The target is a mannosyl-glycoprotein endo-beta-N-acetylglucosamidase-like domain-containing protein from Verrucomicrobiota.

Target sequence: MSTLSDTYASQFHACAIRPEHAAAVQAEAERIRLHRQRYATVAAQFTGMPWWVPGILHSLESGLSFHQNLHNGAPLSARTVQIPRDRPIAGTPPFTWEESAREALVCGGLDQITDWSPGQALATFENYNGTGYRKRGVPSPYLWSFTDQYRCGRYTADGRYDPLAVSRQCGCAALLKIIF

Starting minibinder sequence: RILTEKELEKLILEGNEEFFEKLEKEYEEKYGDGYRLFKISEFIYEKFPQYSPEIRKQIFMAFILYLNQ

Folding the sequences together gives this model.
């Protein structure tokens, strides 16, 4: 398969965590692992989903706050307002993080993915965040920040790409390098 | 013009390029060229209210596959 998944798998195997970020990547990975059981509870509801899938998304989307949803980082005290709207569909607020996270994964179609090898996982994480970087042909900091595959460039607002702006968020691939 | 469920399933299974190119153009007219799962999901669910949630999910997943080519 000479697909995006194959490209990202090769890139993942070749990438290295930048030394100046190694401590931060390790610390974030340990924070994710600290809550492994909660992530595993959500992931176990889906065929083949590793516990680190919701864990990594939680880091990137919500800064590991269990008071914020997995959909877009909004509070669990209400249904989401926009993108996505009115989620979770079922239940009444306030929502548990687990029930809301499950709904986000279903809403995003991740319940349909059974292959979580690194290439497929990274392609999926990029789709979760948004494919603007892919369309522009530049590396996504959502994936590659803190690795040698990324140096600078990020969207500073919807539709506004700044090639000099630098992401300070630990990317999915950096986290996967530690978790694997 | 409303496609039957059968016609739609055929387009999905064959990965019909014309169908998905049209979806791509319509999405970009509404949201720009940054594709995000939740924007795609809302776009598909709003565009095809005449079809069941199951069919809309099939369109959604097929469109994601098309975009990942």
């Amino acid at each position: 398969m000479s697909t995006l998944s194959d490209t990202y798998a090769s890139q993942f195997h070749a990438c290295a965590i930048r030394p100046e970020h190694a401590a931060a990547v390790q610390a974030e990975a340990e924070r994710i692992r600290l809550h492994r059981q909660r992530y595993a509870t959500v992931a176990a509801q889906f065929t083949g989903m590793p516990w680190w899938v919701p864990g990594i998304l939680h880091s990137l989307e919500s800064g590991l706050s269990f008071h914020q949803n997995l959909h877009n980082g909004a509070p669990l005290s209400a249904r989401t307002v926009q993108i996505p709207r009115d989620r979770p569909i079922a239940g009444t607020p306030p929502f548990t993080w687990e029930e809301s996270a499950r709904e986000a994964l279903v809403c995003g179609g991740l319940d349909q993915i059974t292959d979580w090898s690194p290439g497929q996982a990274l392609a999926t994480f990029e789709n979760y965040n948004g494919t603007g970087y892919r369309k522009r042909g530049v590396p996504s900091p959502y994936l590659w920040s803190f690795t040698d595959q990324y140096r600078c460039g990020r969207y500073t607002a919807d539709g506004r790409y700044d090639p000099l702006a630098v992401s300070r968020q630990c990317g999915c691939a950096a986290l996967l390098k530690i978790i694997f | 013009r409303i496609l039957t469920e059968k016609e739609l399933e055929k387009l999905i299974l064959e990965g019909n390029e014309e169908f998905f190119e049209k979806l791509e153009k319509e999405y970009e007219e509404k949201y720009g060229d940054g594709y995000r799962l939740f924007k795609i999901s809302e776009f598909i669910y709003e565009k095809f209210p005449q079809y069941s949630p199951e069919i809309r999910k099939q369109i959604f997943m097929a469109f994601i596959l098309y975009l990942n080519q």

All structures and binding effects here are model predictions, and experiments might show otherwise.

## Mutant 1: F60M

The F60M mutant was predicted to outperform the starting sequence in binding. In the binder's fourth helix, F60 had rested against target G108, whereas M60 only grazed C107, G108 and G109. Flexible methionine may have suited this glycine-rich surface better than a rigid ring, although the contacts alone did not explain the gain. The mutant became the parent sequence.

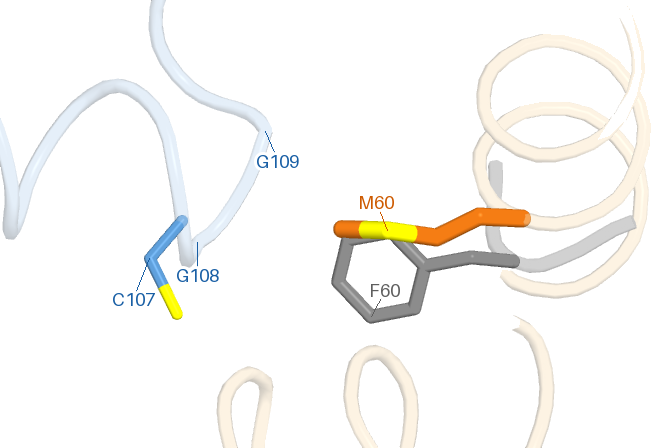
F60M beside target C107, G108 and G109, with the old side chain in gray, the new one in orange and target residues in blue. These views use one predicted model apiece and draw its polar contacts as dashes; only those that persist from model to model count as bonds in the text.

## Mutant 2: Y35F

Owing to Y35F, the modelled complex strengthened. This binder loop residue kept its packing and backbone hydrogen bonds with target T131 and now also lay against N127. Removing the hydroxyl may have let the ring settle closer, although binder R36 lost its hydrogen bonds to the backbone of target H71 and Y128. The change was carried forward.

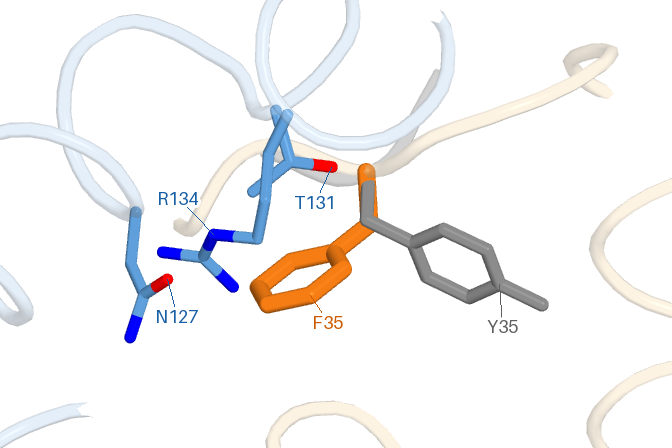
Y35F with target N127, T131 and R134.

## Mutant 3: F35L, L37Y, F38S, I64V

The binder with F35L, L37Y, F38S and I64V was a far weaker predicted hit than the parent sequence. It could not be placed reliably on the target. In the parent, L37 and F38 of the third helix together covered target H71, P84, C107, G108 and Y128. Enlarging one and shrinking the other plausibly disrupted this packing, but no single change could be blamed.

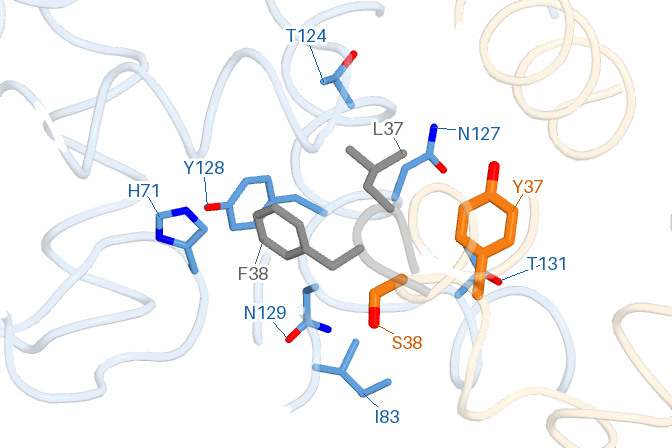
F38S and L37Y, laid onto the parent's pose, near target H71, I83, N127 and Y128.

## Mutant 4: F38M

Relative to the parent sequence, F38M made the predicted interaction neither stronger nor weaker. Methionine retained the ring's contacts with target H71, P84, A104, C107 and Y128, losing only G108. A long hydrophobic side chain apparently served as well as an aromatic one. The parent was retained.

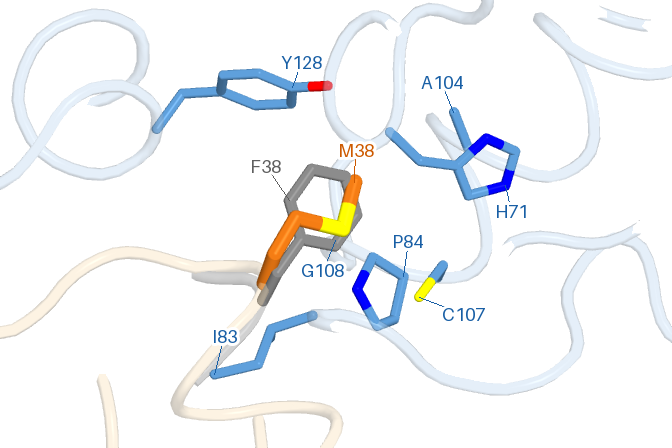
F38M among target H71, P84, A104, C107 and Y128.

## Mutant 5: E42N

The E42N mutant's computed binding paralleled that of the parent sequence. Like glutamate, asparagine at this third-helix position lay against target P84 and hydrogen-bonded to the R85 backbone, and it added a bond to the Q82 backbone. Negative charge thus seemed dispensable here. The change was not adopted.

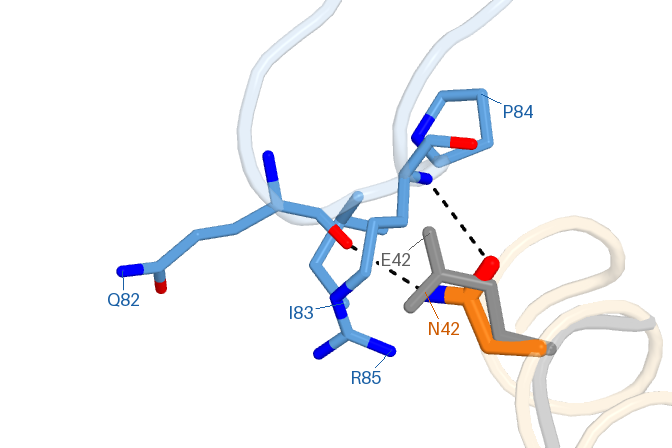
E42N beside target Q82, I83, P84 and R85.

## Mutant 6: E21K, F38I, S41D, E42D

With E21K, F38I, S41D and E42D, the modelled complex weakened greatly. No dependable binding arrangement emerged. Binder E21 had made no lasting contact, but S41 had fitted against target C107 and bonded to its backbone. A charged aspartate there, a branched isoleucine at 38 or a shorter acid at 42 could each have disturbed the fit.

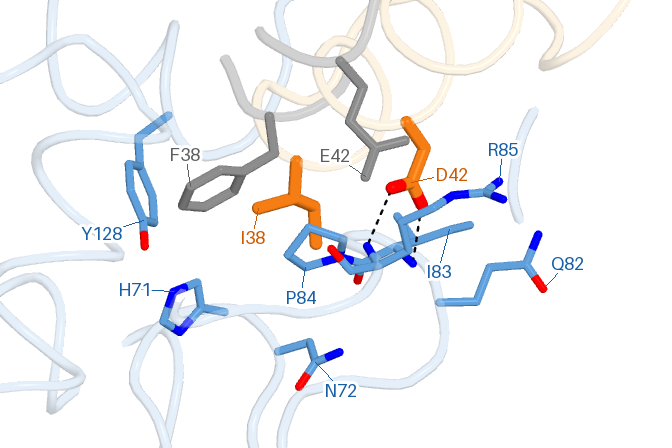
F38I and E42D near target H71, P84, R85 and Y128.

## Mutant 7: N68K

The binder with N68K was expected to be a much weaker hit than the parent sequence. Its position on the target became uncertain. Near the end of the fourth helix, N68 had touched target M1 and hydrogen-bonded to R134. Lysine cannot accept such a bond, and its positive charge probably repelled the arginine.

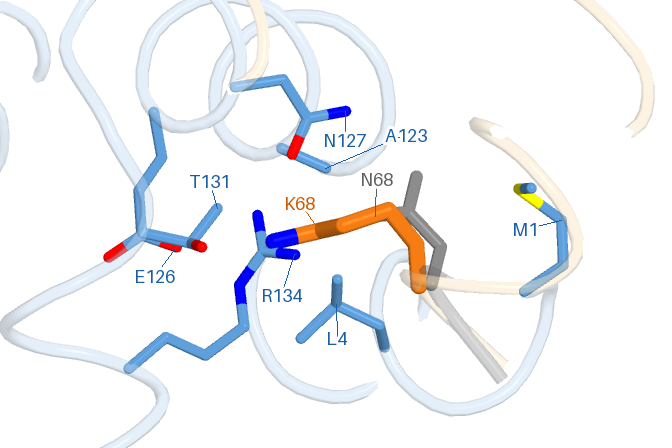
N68K, laid onto the parent's pose, near target M1, N127 and R134.

## Mutant 8: M60T

Relative to the parent sequence, M60T made the predicted interaction far weaker. The mutant had no trustworthy placement. Binder M60 lay against target G108 in the parent, and threonine was probably too short and polar to replace it. Its branching near the backbone also tends to disfavor helices.

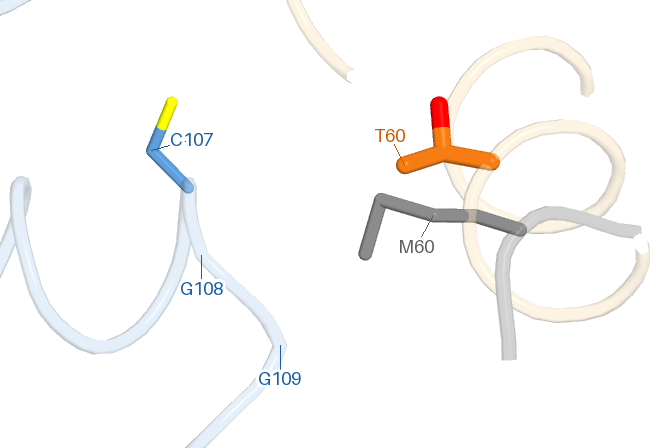
M60T beside target C107, G108 and G109.

## Mutant 9: K22E

The K22E mutant was predicted to bind about as well as the parent sequence. Neither residue at this second-helix position made a persistent target contact, which probably explained why reversing the charge mattered so little. The parent was kept.

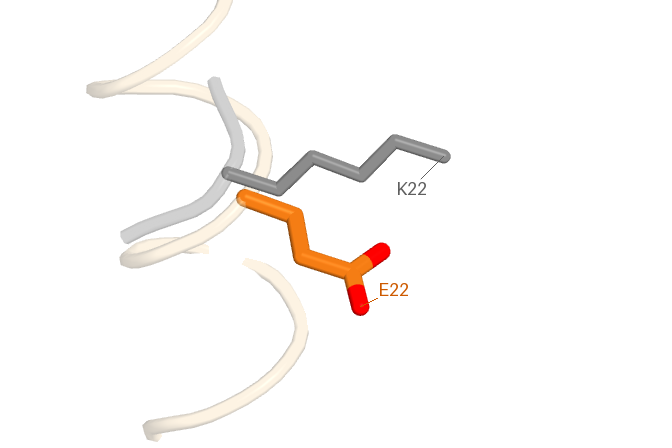
K22E, with no target residue close enough to be drawn.

## Mutant 10: R36N, F38M, Y45R, Q50E

Owing to R36N, F38M, Y45R and Q50E together, the modelled complex strengthened. In the binder's third helix, Y45 had made no stable contact, whereas R45 hydrogen-bonded to the backbone of target R85, despite the nearby positive charge of R87. Binder R36 had lain against target N129 and G130, while N36 only brushed N127 through G130. Binder M38 kept most of the former ring's contacts, position 50 stayed uninvolved, and Y31 gained packing against target I83.

Since F38M alone had been neutral, the gain presumably depended on the other changes, though none was isolated. This mutant became the parent sequence.

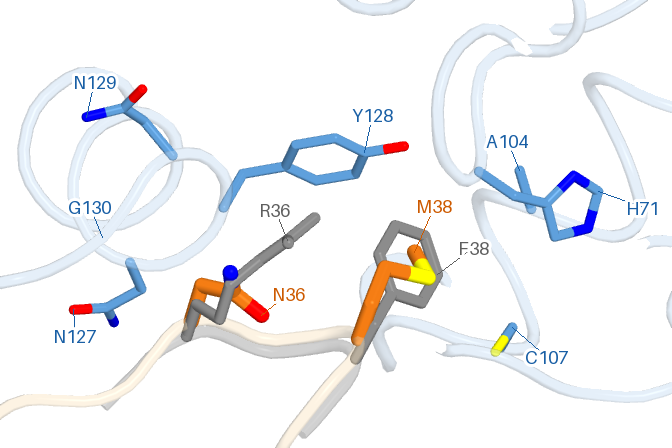
F38M and R36N near target H71, C107, Y128, N129 and G130.

## Mutant 11: E24F, L37S, R45Q, N68D

The binder with E24F, L37S, R45Q and N68D was a far weaker predicted hit than the parent sequence. Serine at 37 added a hydrogen bond to the target N127 backbone but gave up leucine's packing against N127 and Y128. Binder Q45 lost the bond to target R85, and F24 found no lasting partner. A new salt bridge from binder D68 to target R134 evidently did not compensate.

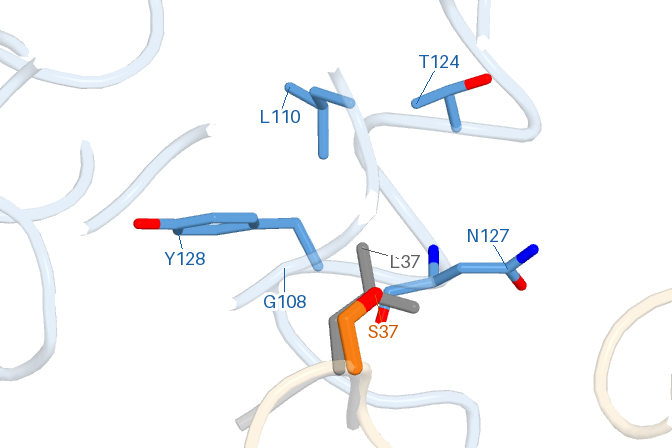
L37S near target G108, N127 and Y128.

## Mutant 12: E42R

Relative to the parent sequence, E42R made the computed interaction much weaker. Binder E42 had packed against target R85 and bonded to its backbone, whereas arginine merely brought a like charge close to it. Binder R45 also lost its bond to R85, and Y31 its contact with target I83. Given the earlier tolerance of asparagine, repulsion seemed a likelier cause than loss of the acid.

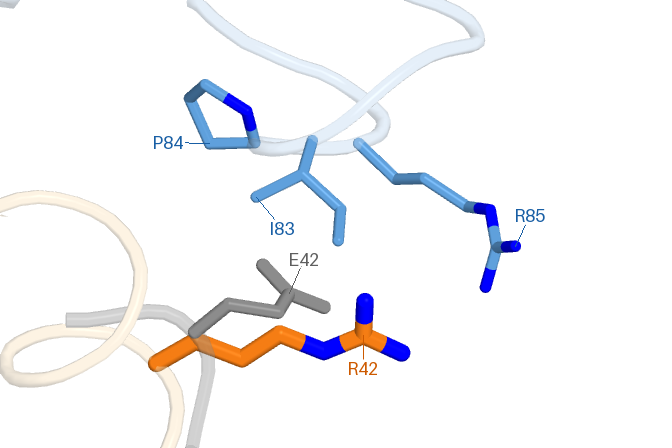
E42R beside target I83, P84 and R85.

## Mutant 13: M60N

The M60N mutant was predicted to underperform the parent sequence in binding. Asparagine lost methionine's packing against target G108 and only skimmed C107, while binder K57 lost its hydrogen bond to the target V106 backbone. As with threonine, a short polar side chain appeared ill-suited to this surface.

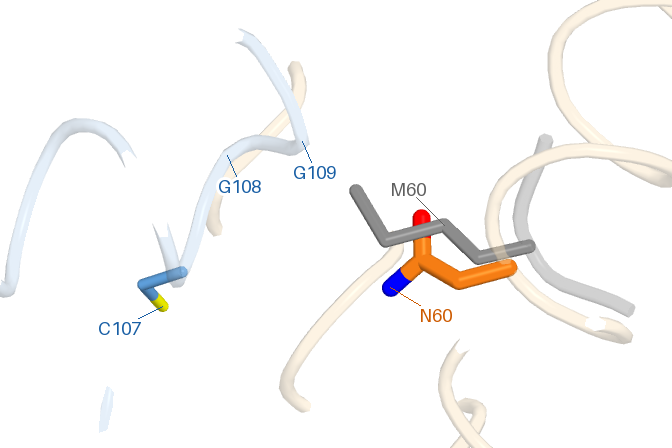
M60N near target C107, G108 and G109.

## Mutant 14: L37F

With L37F, the modelled complex weakened sharply. The ring kept leucine's contacts with target G108, N127 and Y128 and also reached L110 and T124, but binder M61 lost its packing against target G109. The extra bulk may have wedged the surfaces apart, so that additional contacts did not mean a better fit.

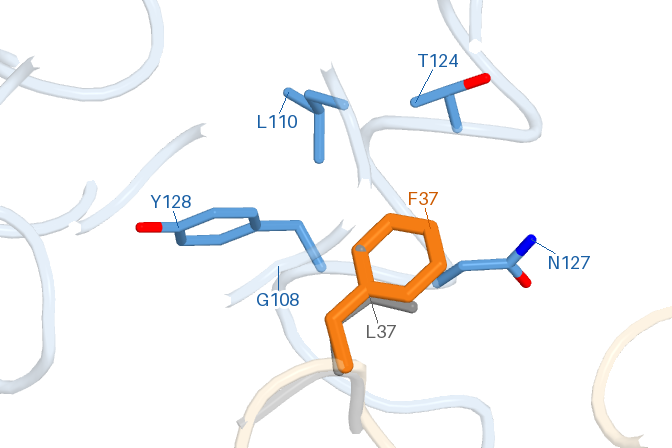
L37F among target G108, L110, T124, N127 and Y128.

## Mutant 15: L37G

The binder with L37G was expected to be a far weaker hit than the parent sequence. The backbone hydrogen bond to target N127 survived, but all of leucine's packing vanished. Glycine probably left a gap and may also have loosened the start of the binder's third helix.

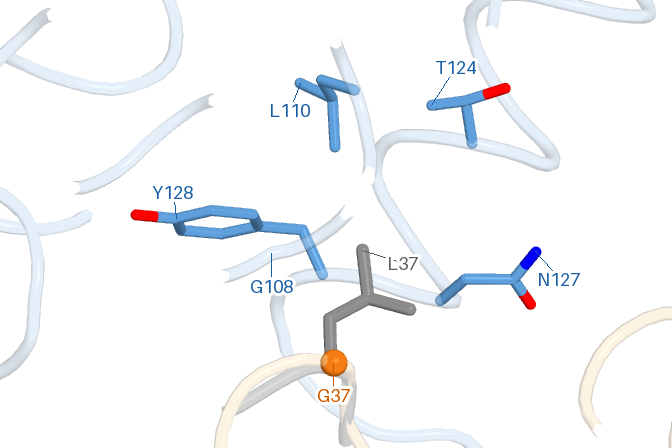
L37G near target G108, N127 and Y128.

## Mutant 16: L37Q, R45Q, I64L, N68Q

Relative to the parent sequence, L37Q, R45Q, I64L and N68Q made the predicted interaction far weaker. Binder Q37 preserved leucine's contacts and added a bond to the target G108 backbone, but placed a polar amide where a hydrocarbon had fitted. Binder Q45 lost the bond to target R85, L64 no longer grazed N127, and Q68 bonded to N127 instead of R134. Their separate costs could not be resolved.

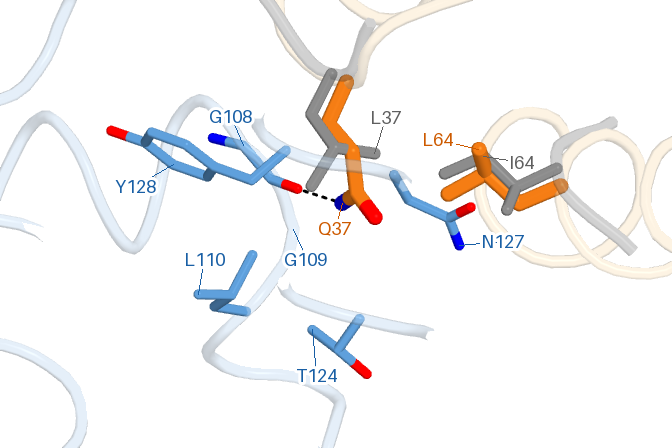
L37Q and I64L near target G108, N127 and Y128.

## Mutant 17: L37Y

The L37Y mutant's computed binding fell short of the parent sequence's. Like phenylalanine, tyrosine extended the packing to target L110 and T124, while binder M61 lost contact with target G109. An added hydrogen bond to target N127 may have partly offset the crowding, since the decline was milder than with L37F. The parent was retained.

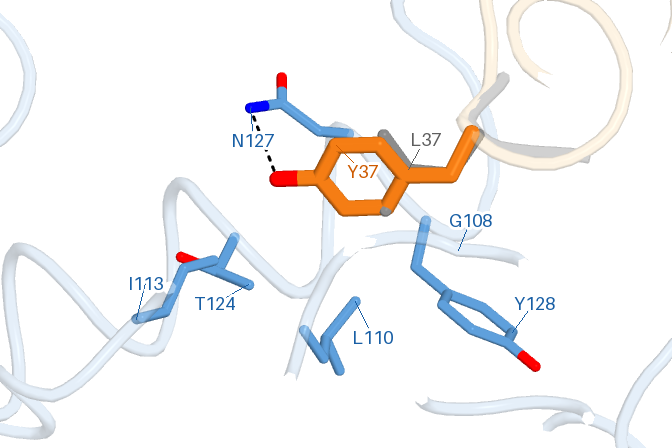
L37Y among target G108, L110, T124, N127 and Y128.

## What the predictions favor

The best design was mutant 10, which carried Y35F, R36N, F38M, Y45R, Q50E and F60M. It was predicted to bind far better than the starting sequence, with a confidently modelled interface.

Final sequence: RILTEKELEKLILEGNEEFFEKLEKEYEEKYGDGFNLMKISEFIREKFPEYSPEIRKQIMMAFILYLNQ

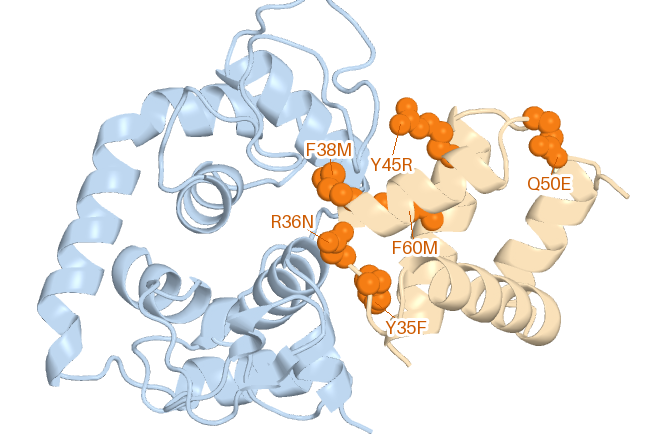
The final complex, with the target in pale blue, the binder in pale orange and side chains that differ from the start as orange spheres.

The predictions favored a closely sized hydrophobic center. Leucine at binder position 37, against target G108, N127 and Y128, outperformed both glycine and aromatic rings. Position 38 accepted phenylalanine or methionine against target H71, P84, C107 and Y128. Methionine did best at 60, over target G108, and phenylalanine surpassed tyrosine at 35, beside target T131.

Polar contacts surrounded this center. Binder S41 bonded to the target C107 backbone, and E42 and R45 to the R85 backbone, with asparagine tolerated at 42. Binder N68 bonded to target R134. Salt bridges from binder D33 to target K135 and from binder K57 to target D111 were present but untested.

The predictions argued against shrinking or enlarging binder residue 37, placing short polar side chains at 60, and introducing positive charge at 42 or 68, where the binder faced target R85 and R134.